A binder for this site on the DUF2188 domain-containing protein of an unclassified Rhodanobacter faced a mixed chemical problem. Exposed strands offered backbone groups and hydrophobic side chains, while an adjoining helix placed nonpolar residues beside basic ones, which are costly to shield from water.

Target sequence: MSVVFTIKEESNGLWGVYRDCELLIKQLTAAAAIKDGRELARLIHGQSGEAVTVALETPYSSILLARYAKPAPMLKLVAA

Starting minibinder, 71 residues: NKKKLKRELTRIIIQYFENYYNSIKNNPAAATGAAAAALAPALENEDEEFESPLADKMEAMLEIVDRLFAD

This is the structural model for those sequences.
Amino acid sequence: MSVVFTIKEESNGLWGVYRDCELLIKQLTAAAAIKDGRELARLIHGQSGEAVTVALETPYSSILLARYAKPAPMLKLVAA
Amino acid sequence: NKKKLKRELTRIIIQYFENYYNSIKNNPAAATGAAAAALAPALENEDEEFESPLADKMEAMLEIVDRLFAD
């Protein structure tokens, strides 16, 4: 189960950052959208521990920018 | 006018990185270079943590565009 951040151009050279399907930040330059999307993804991953991905979407494809995974499996060791 | 040029240059830069990213994704065995070495394994293993070197490069180039058209 993961959270997906998406960075894409809205209109007229302005970019937005989505979490799943919800627009969170708009009216950004492309550089700011990449920066803010990655920073927000790191923040959410740090707060929730959920797996998070960040992708930049174009009309043609999706570019993976980052993936933050759950903690290492050693944290799953449970004392019997 | 300037805003249109900035928008078009931004899209060209992103398309360049998109084409590079997709070439690695579609043929990872043929990919070469440090960025390809980092990117190809991450695309094949969805559980692996990954910070794309392309993300930093894209951001840096796009910030240069912003500075060139700052008015």
């Amino acid at each position: 189960m993961s959270v997906v951040f998406t960075i894409k151009e809205e209109s007229n050279g302005l970019w937005g950052v989505y979490r799943d399907c919800e627009l969170l930040i708009k009216q950004l330059t492309a550089a700011a959208a990449i920066k803010d999307g990655r920073e927000l993804a790191r923040l959410i991953h740090g707060q929730s521990g959920e797996a998070v991905t960040v992708a930049l979407e174009t009309p043609y494809s999706s570019i993976l920018l980052a993936r933050y995974a759950k903690p290492a499996p050693m944290l799953k060791l449970v004392a019997a | 006018n300037k805003k249109k040029l900035k928008r078009e240059l931004t899209r060209i830069i992103i398309q360049y990185f998109e084409n590079y990213y997709n070439s690695i994704k579609n043929n990872p065995a043929a990919a070469t270079g440090a960025a390809a070495a980092a990117l190809a394994p991450a695309l094949e293993n969805e559980d692996e943590e990954f910070e794309s070197p392309l993300a930093d490069k894209m951001e840096a180039m796009l910030e240069i565009v912003d500075r060139l058209f700052a008015d």

All structures and outcomes were computed rather than measured, with each change judged from its predicted interface. Each variant was made from the best binder so far, termed the parent sequence, and its substitutions were carried forward only where stated.

## Variant 1

R11H replaced a helix 1 arginine that formed a salt bridge with target E9. In the loop before helix 3, E49P and F50Y replaced residues lying against target Y68/A69 and L64, respectively. The model suggested that affinity stayed about where it was. H11 hydrogen-bonded to target E9, while binder R7 took over the salt bridge, perhaps compensating. P49 still touched target A69, and Y50 retained the backbone pairing with target R67.

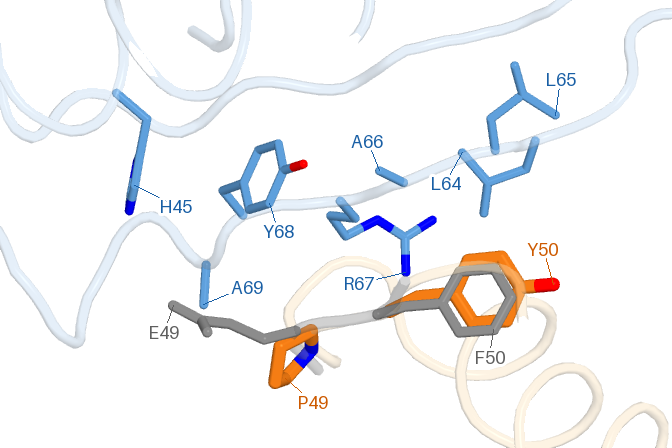
F50Y and E49P near target L64, R67 and A69, with old side chains gray, new ones orange and target residues blue. In every panel, a dashed line is a polar contact in that particular model; the description keeps to bonds found in a majority of the models.

## Variant 2

E18Q altered a helix 1 glutamate hydrogen-bonded to target T58 and S61, F50W enlarged the ring on target L64, and D56E lengthened a helix 3 partner of target R38. With these substitutions, the binder was predicted to bind more loosely. Q18 lost the bond to the target S61 backbone, W50 reached target A66, and E56 lost the salt bridge. Weakened polar contacts were a plausible cause.

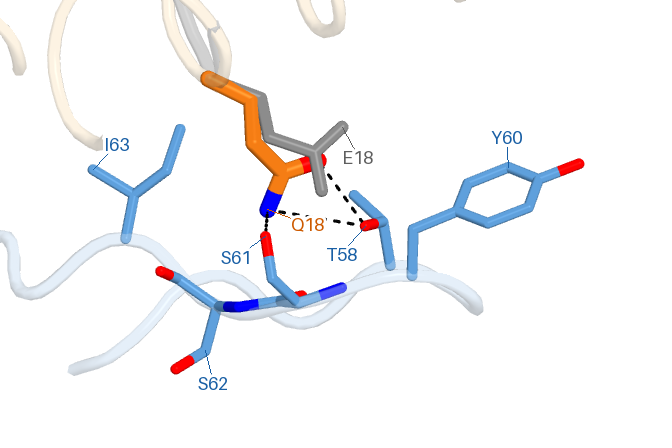
E18Q beside target T58, S61 and I63.

## Variant 3

E18T and Y21A shortened two helix 1 residues resting on target I63, of which Y21 also contacted target L64 and bonded to its backbone. Together they disfavored binding in the model. Both new residues touched only target I63, suggesting that they were too short to reach the former hydrogen-bond partners.

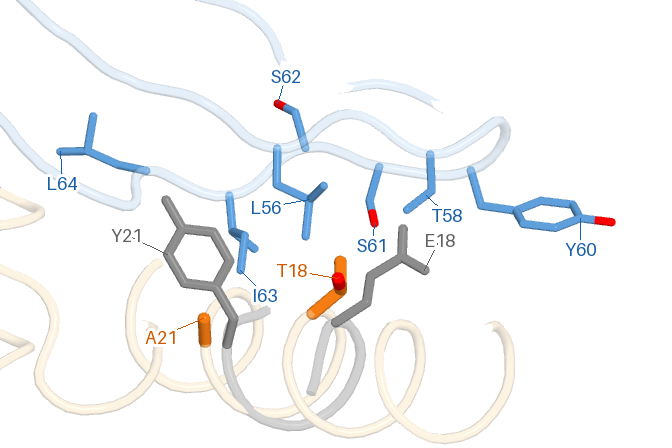
E18T and Y21A beside target T58, S61, I63 and L64.

## Variant 4

A42W changed a helix 2 residue whose backbone bonded to target R67. E51I replaced a loop partner of target R38, R42 and Y68, and D66L a helix 3 residue hydrogen-bonded to target T29. The variant lost predicted affinity. W42 lay against target L64 and R67, but I51 and L66 made no polar contacts, a loss that the added packing apparently did not repay.

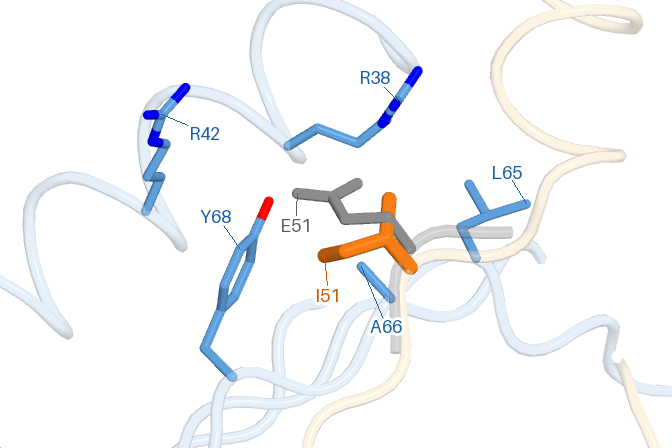
E51I among target R38, R42 and Y68.

## Variant 5

A42G removed a methyl group where the backbone bonded to target R67, and E49D shortened a side chain lying on target Y68 and A69. Once both were in the sequence, computed affinity was higher, and this variant became the parent sequence. G42 and D49 kept their hydrogen bonds to target R67 and A69, but the packing at position 49 and the salt bridge from binder E51 to target R42 disappeared. The contacts did not explain the gain.

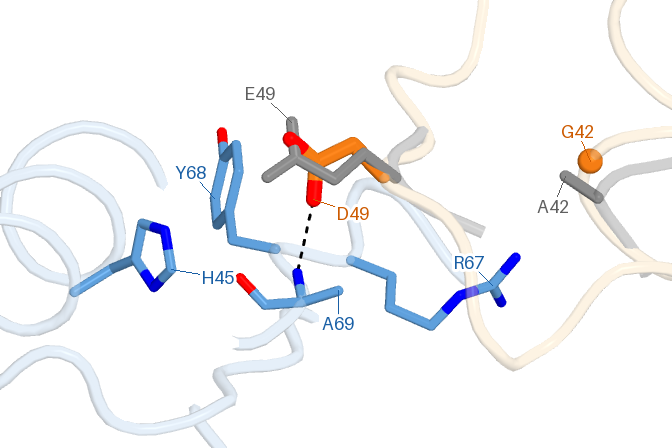
E49D and A42G near target R67, Y68 and A69.

## Variant 6

E18M removed the carboxylate bonded to target T58 and S61. D47K changed a loop residue grazing target A69, and A55L enlarged a helix 3 contact with target R38 and L65. The model suggested that affinity fell far below that of the parent sequence. M18 packed broadly against the target, including L56 and I63, but made no hydrogen bonds, while K47 and L55 kept their predecessors' neighbors. The missing bonds probably mattered, although added charge or bulk could have contributed.

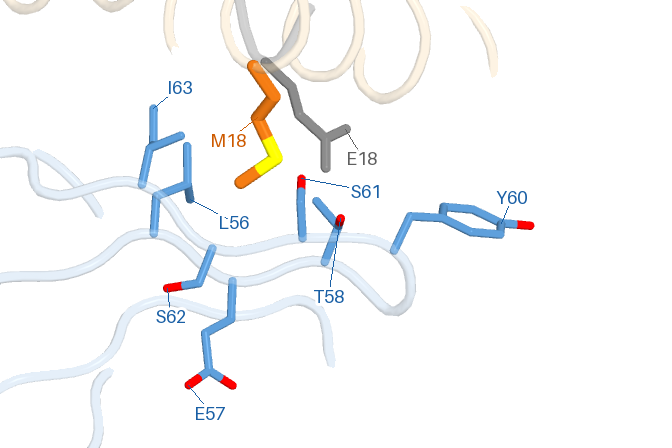
E18M beside target L56, T58, S61 and I63.

## Variant 7

N1S changed the amino terminus, which had no persistent target contact, and F50D replaced the ring lying on target L64 and R67. With both in place, the binder was expected to bind far more loosely. D50 kept only the backbone pairing, and binder G42 and N45 lost their bonds to target R67. The ring may therefore have helped organize the loop around that arginine.

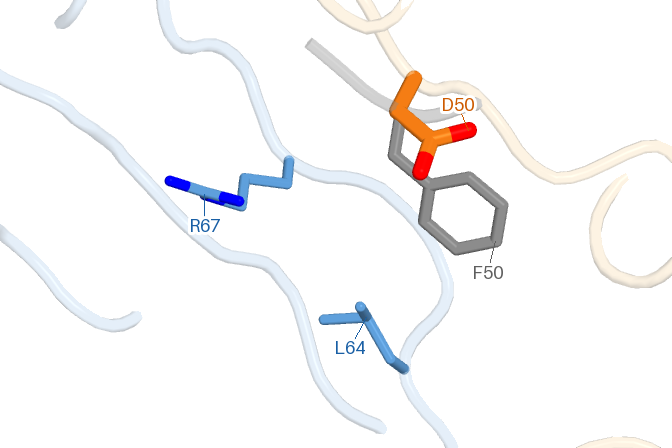
F50D beside target L64 and R67.

## Variant 8

E48D shortened a loop residue whose backbone bonded to target R67, and F50M exchanged the ring on target L64 and R67 for a flexible chain. These loop substitutions strongly disfavored predicted binding. M50 packed against target L64 and A66, while binder E46 and D48 no longer bonded to target R67. Either substitution could have distorted the loop.

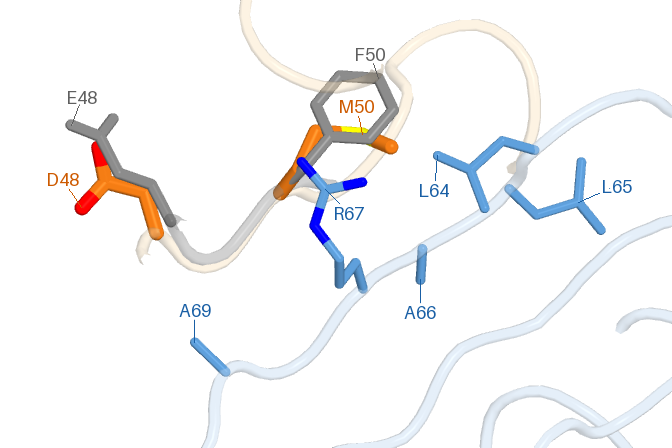
F50M and E48D near target L64, A66, R67 and A69.

## Variant 9

E18D shortened the acid bonded to target T58 and S61, and E48R reversed the charge of a residue whose backbone held target R67. The variant lost affinity in the model. R48 preserved that bond, whereas D18 bonded to target S61 but no longer to its backbone or to T58. Reach therefore seemed to matter at position 18, even with charge conserved.

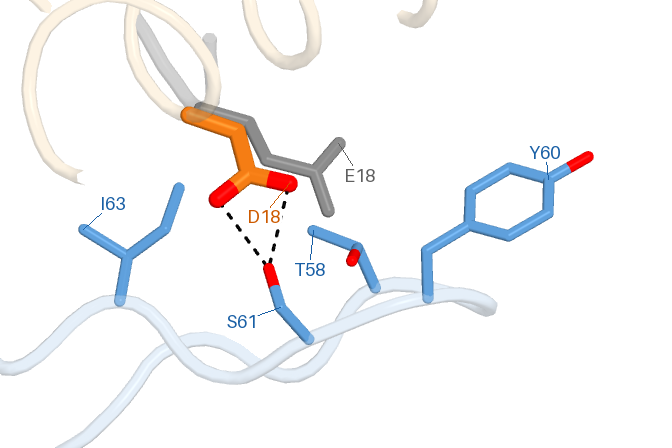
E18D beside target T58, S61 and I63.

## Variant 10

E18K reversed the charge facing target T58 and S61, and E48D again shortened the loop residue bonded to target R67. With both in the sequence, predicted affinity was much lower. K18 made no hydrogen bonds, binder Y21 and N22 lost theirs, and D48 only grazed the target. Disruption of both helix 1 and loop contacts probably accounted for the decline.

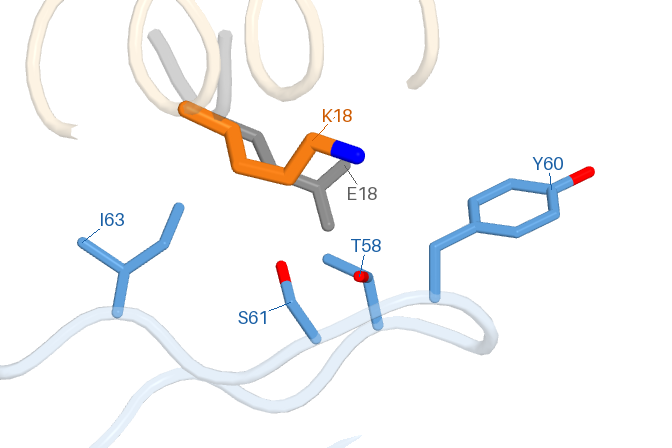
E18K beside target T58, S61 and I63.

## Variant 11

R11N, Y21T and N22Q replaced the helix 1 partners of target E9, I63/L64 and S61, respectively. The model suggested that they left affinity lower than before. The new residues made little or no target contact. Binder R7 again paired with target E9, so the uncompensated losses at positions 21 and 22 seemed the likelier cause.

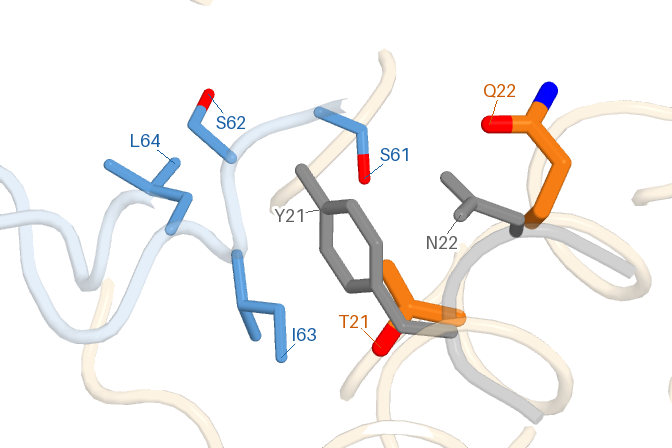
Y21T and N22Q near target S61, I63 and L64.

## Variant 12

I14F enlarged a helix 1 residue resting on target W15, and D47W a loop residue grazing target A69. With these substitutions, the binder was modelled as binding much more loosely. F14 additionally reached target L56 and T58, and W47 remained peripheral, but binder R11 and N22 lost their polar contacts. The added bulk may have displaced helix 1.

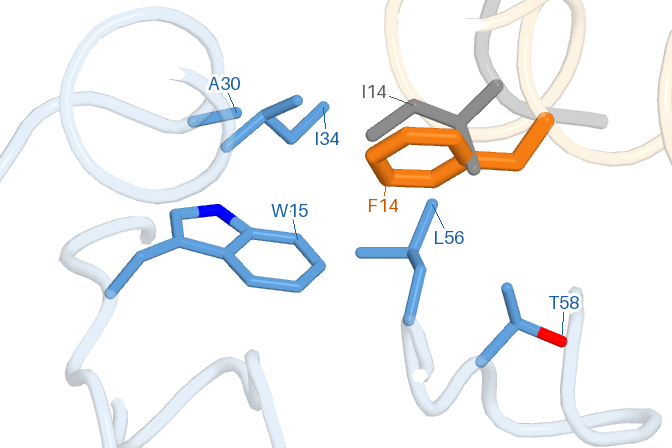
I14F among target W15, L56 and T58.

## Variant 13

Q15H changed a helix 1 residue without a persistent target contact, and F50Y added a hydroxyl to the ring on target L64 and R67. The pair had a roughly neutral influence on predicted binding. H15 stayed off the target, while Y50 kept the phenylalanine's contacts and added target A66, suggesting that the hydroxyl could be accommodated.

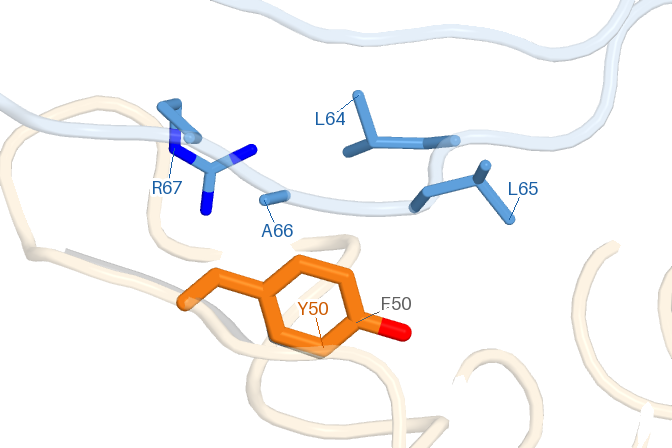
F50Y beside target L64, A66 and R67.

## Variant 14

Y21W enlarged the ring on target I63 and L64, while D56E and E59I altered helix 3 acids paired with target R38. The variant approximately kept its computed affinity. W21 retained the packing without the hydrogen bond, E56 kept its salt bridge, and I59 lay on target I34 and K35. Binder E51 switched from target R38 to R42. Nonpolar contact may have offset the polar losses.

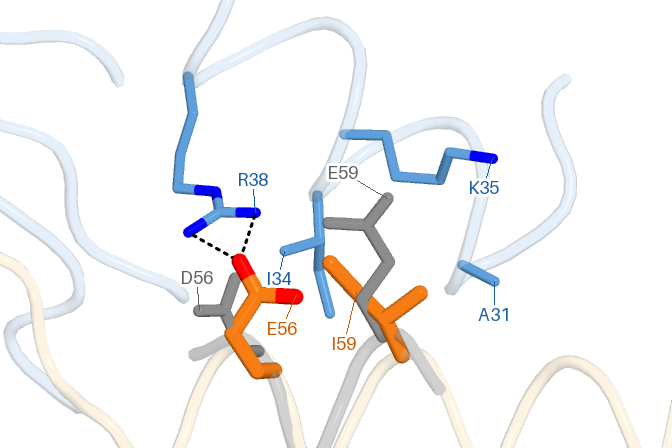
E59I and D56E near target I34, K35 and R38.

## Variant 15

E46D shortened a loop residue whose backbone bonded to target R67, and S52T added a branch where the backbone paired with target L65. Once both were present, expected affinity was far lower. T52 remained paired, but binder G42, N45 and D46 all lost their bonds to target R67. Either substitution, though chemically conservative, may have changed the loop conformation.

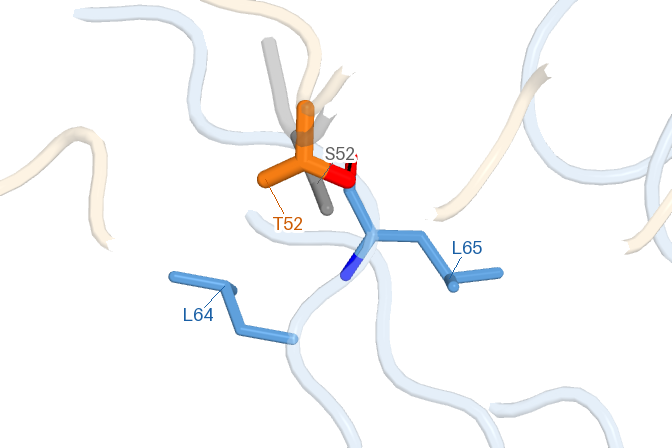
S52T beside target L64 and L65.

## Variant 16

N19Q changed a helix 1 residue outside the interface, D49P replaced the partner of the target A69 backbone, and E59L removed an acid contacting target K35 and R38. The model suggested that affinity decreased. P49 only brushed the target, L59 lay on target A31, I34 and K35, and binder E51 and A55 lost interactions with target R38. Losses around that arginine and at position 49 may have outweighed a new salt bridge from binder E63 to target K35.

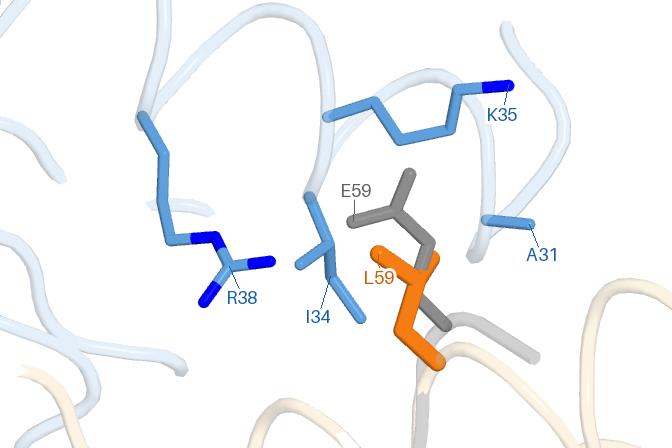
E59L near target A31, I34, K35 and R38.

## Variant 17

N22L replaced the amide hydrogen-bonded to target S61, while N1S and the helix 2 substitution E44A changed residues lacking persistent contacts. With all three, the binder was predicted to bind more tightly, and this variant became the parent sequence. L22 packed against target S61, whereas S1 and A44 stayed off the target. Leucine's packing and helix propensity offered a plausible explanation, although its effect was not isolated.

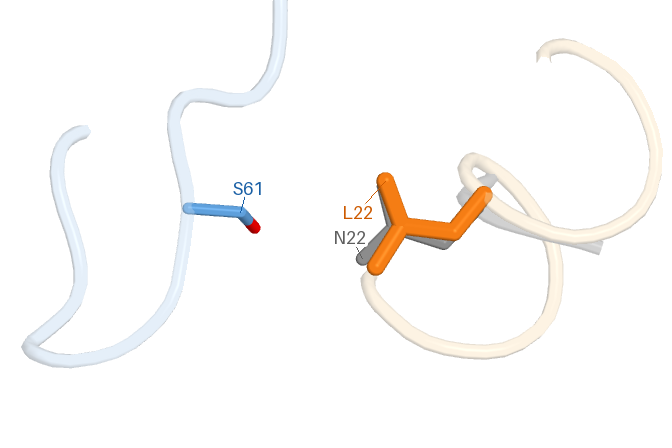
N22L beside target S61.

## Variant 18

F50Y again modified the ring on target L64 and R67, now with K57E at a helix 3 position outside the interface. The combination disfavored binding in the model. Y50 kept the existing contacts and added target A66, and E57 made none, so the contacts did not explain the decline. Because earlier F50Y variants were neutral, K57E or the changed parent sequence may have been responsible.

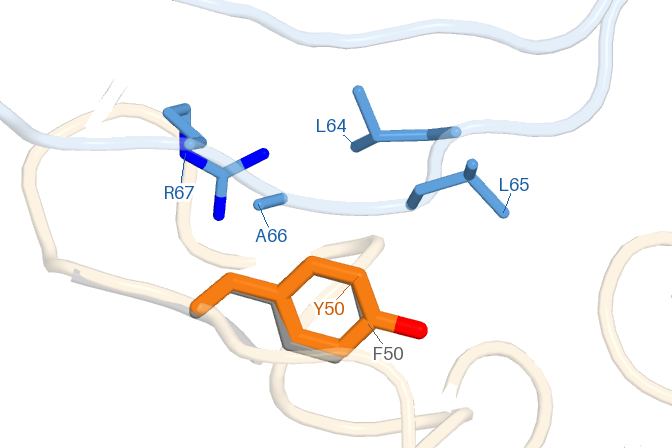
F50Y near target L64, L65, A66 and R67.

## Final design and site preferences

The best design was variant 17, which carried N1S, N22L, A42G, E44A and E49D. It was predicted to bind far better than the starting minibinder, with a confidently modelled interface.

Final sequence: SKKKLKRELTRIIIQYFENYYLSIKNNPAAATGAAAAALAPGLANEDEDFESPLADKMEAMLEIVDRLFAD

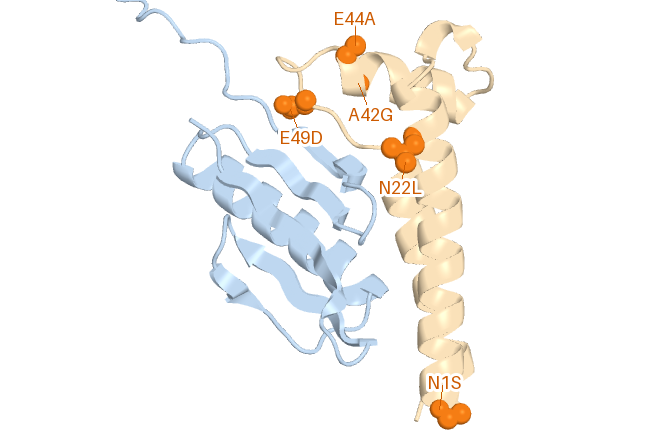
The final complex, with the target pale blue, the binder pale orange and side chains differing from the start as orange spheres.

On binder helix 1, the predictions favored glutamate at position 18, reaching target T58 and S61; every variant replacing it fared worse, although always alongside other substitutions. They also favored an aromatic residue at 21 over target I63 and L64, isoleucine at 14 against target W15, and probably leucine at 22. Toward the target helix, the favored design paired binder E51, D56 and E59 with target R38 and placed binder M58 and L62 on nonpolar surface, although one variant with isoleucine at 59 was tolerated.

Around target R67, the predictions favored backbone hydrogen bonds from binder positions 42, 45, 46 and 48, with phenylalanine, or possibly tyrosine, at 50 and the G42/D49 pair. Binder S52 continued the backbone pairing along target L65. The changes to avoid, by these predictions, were small residues at 21, a nonaromatic residue at 50, added bulk at 14, and loop substitutions such as E48D or E46D with S52T, which accompanied a loss of the bonds enclosing target R67.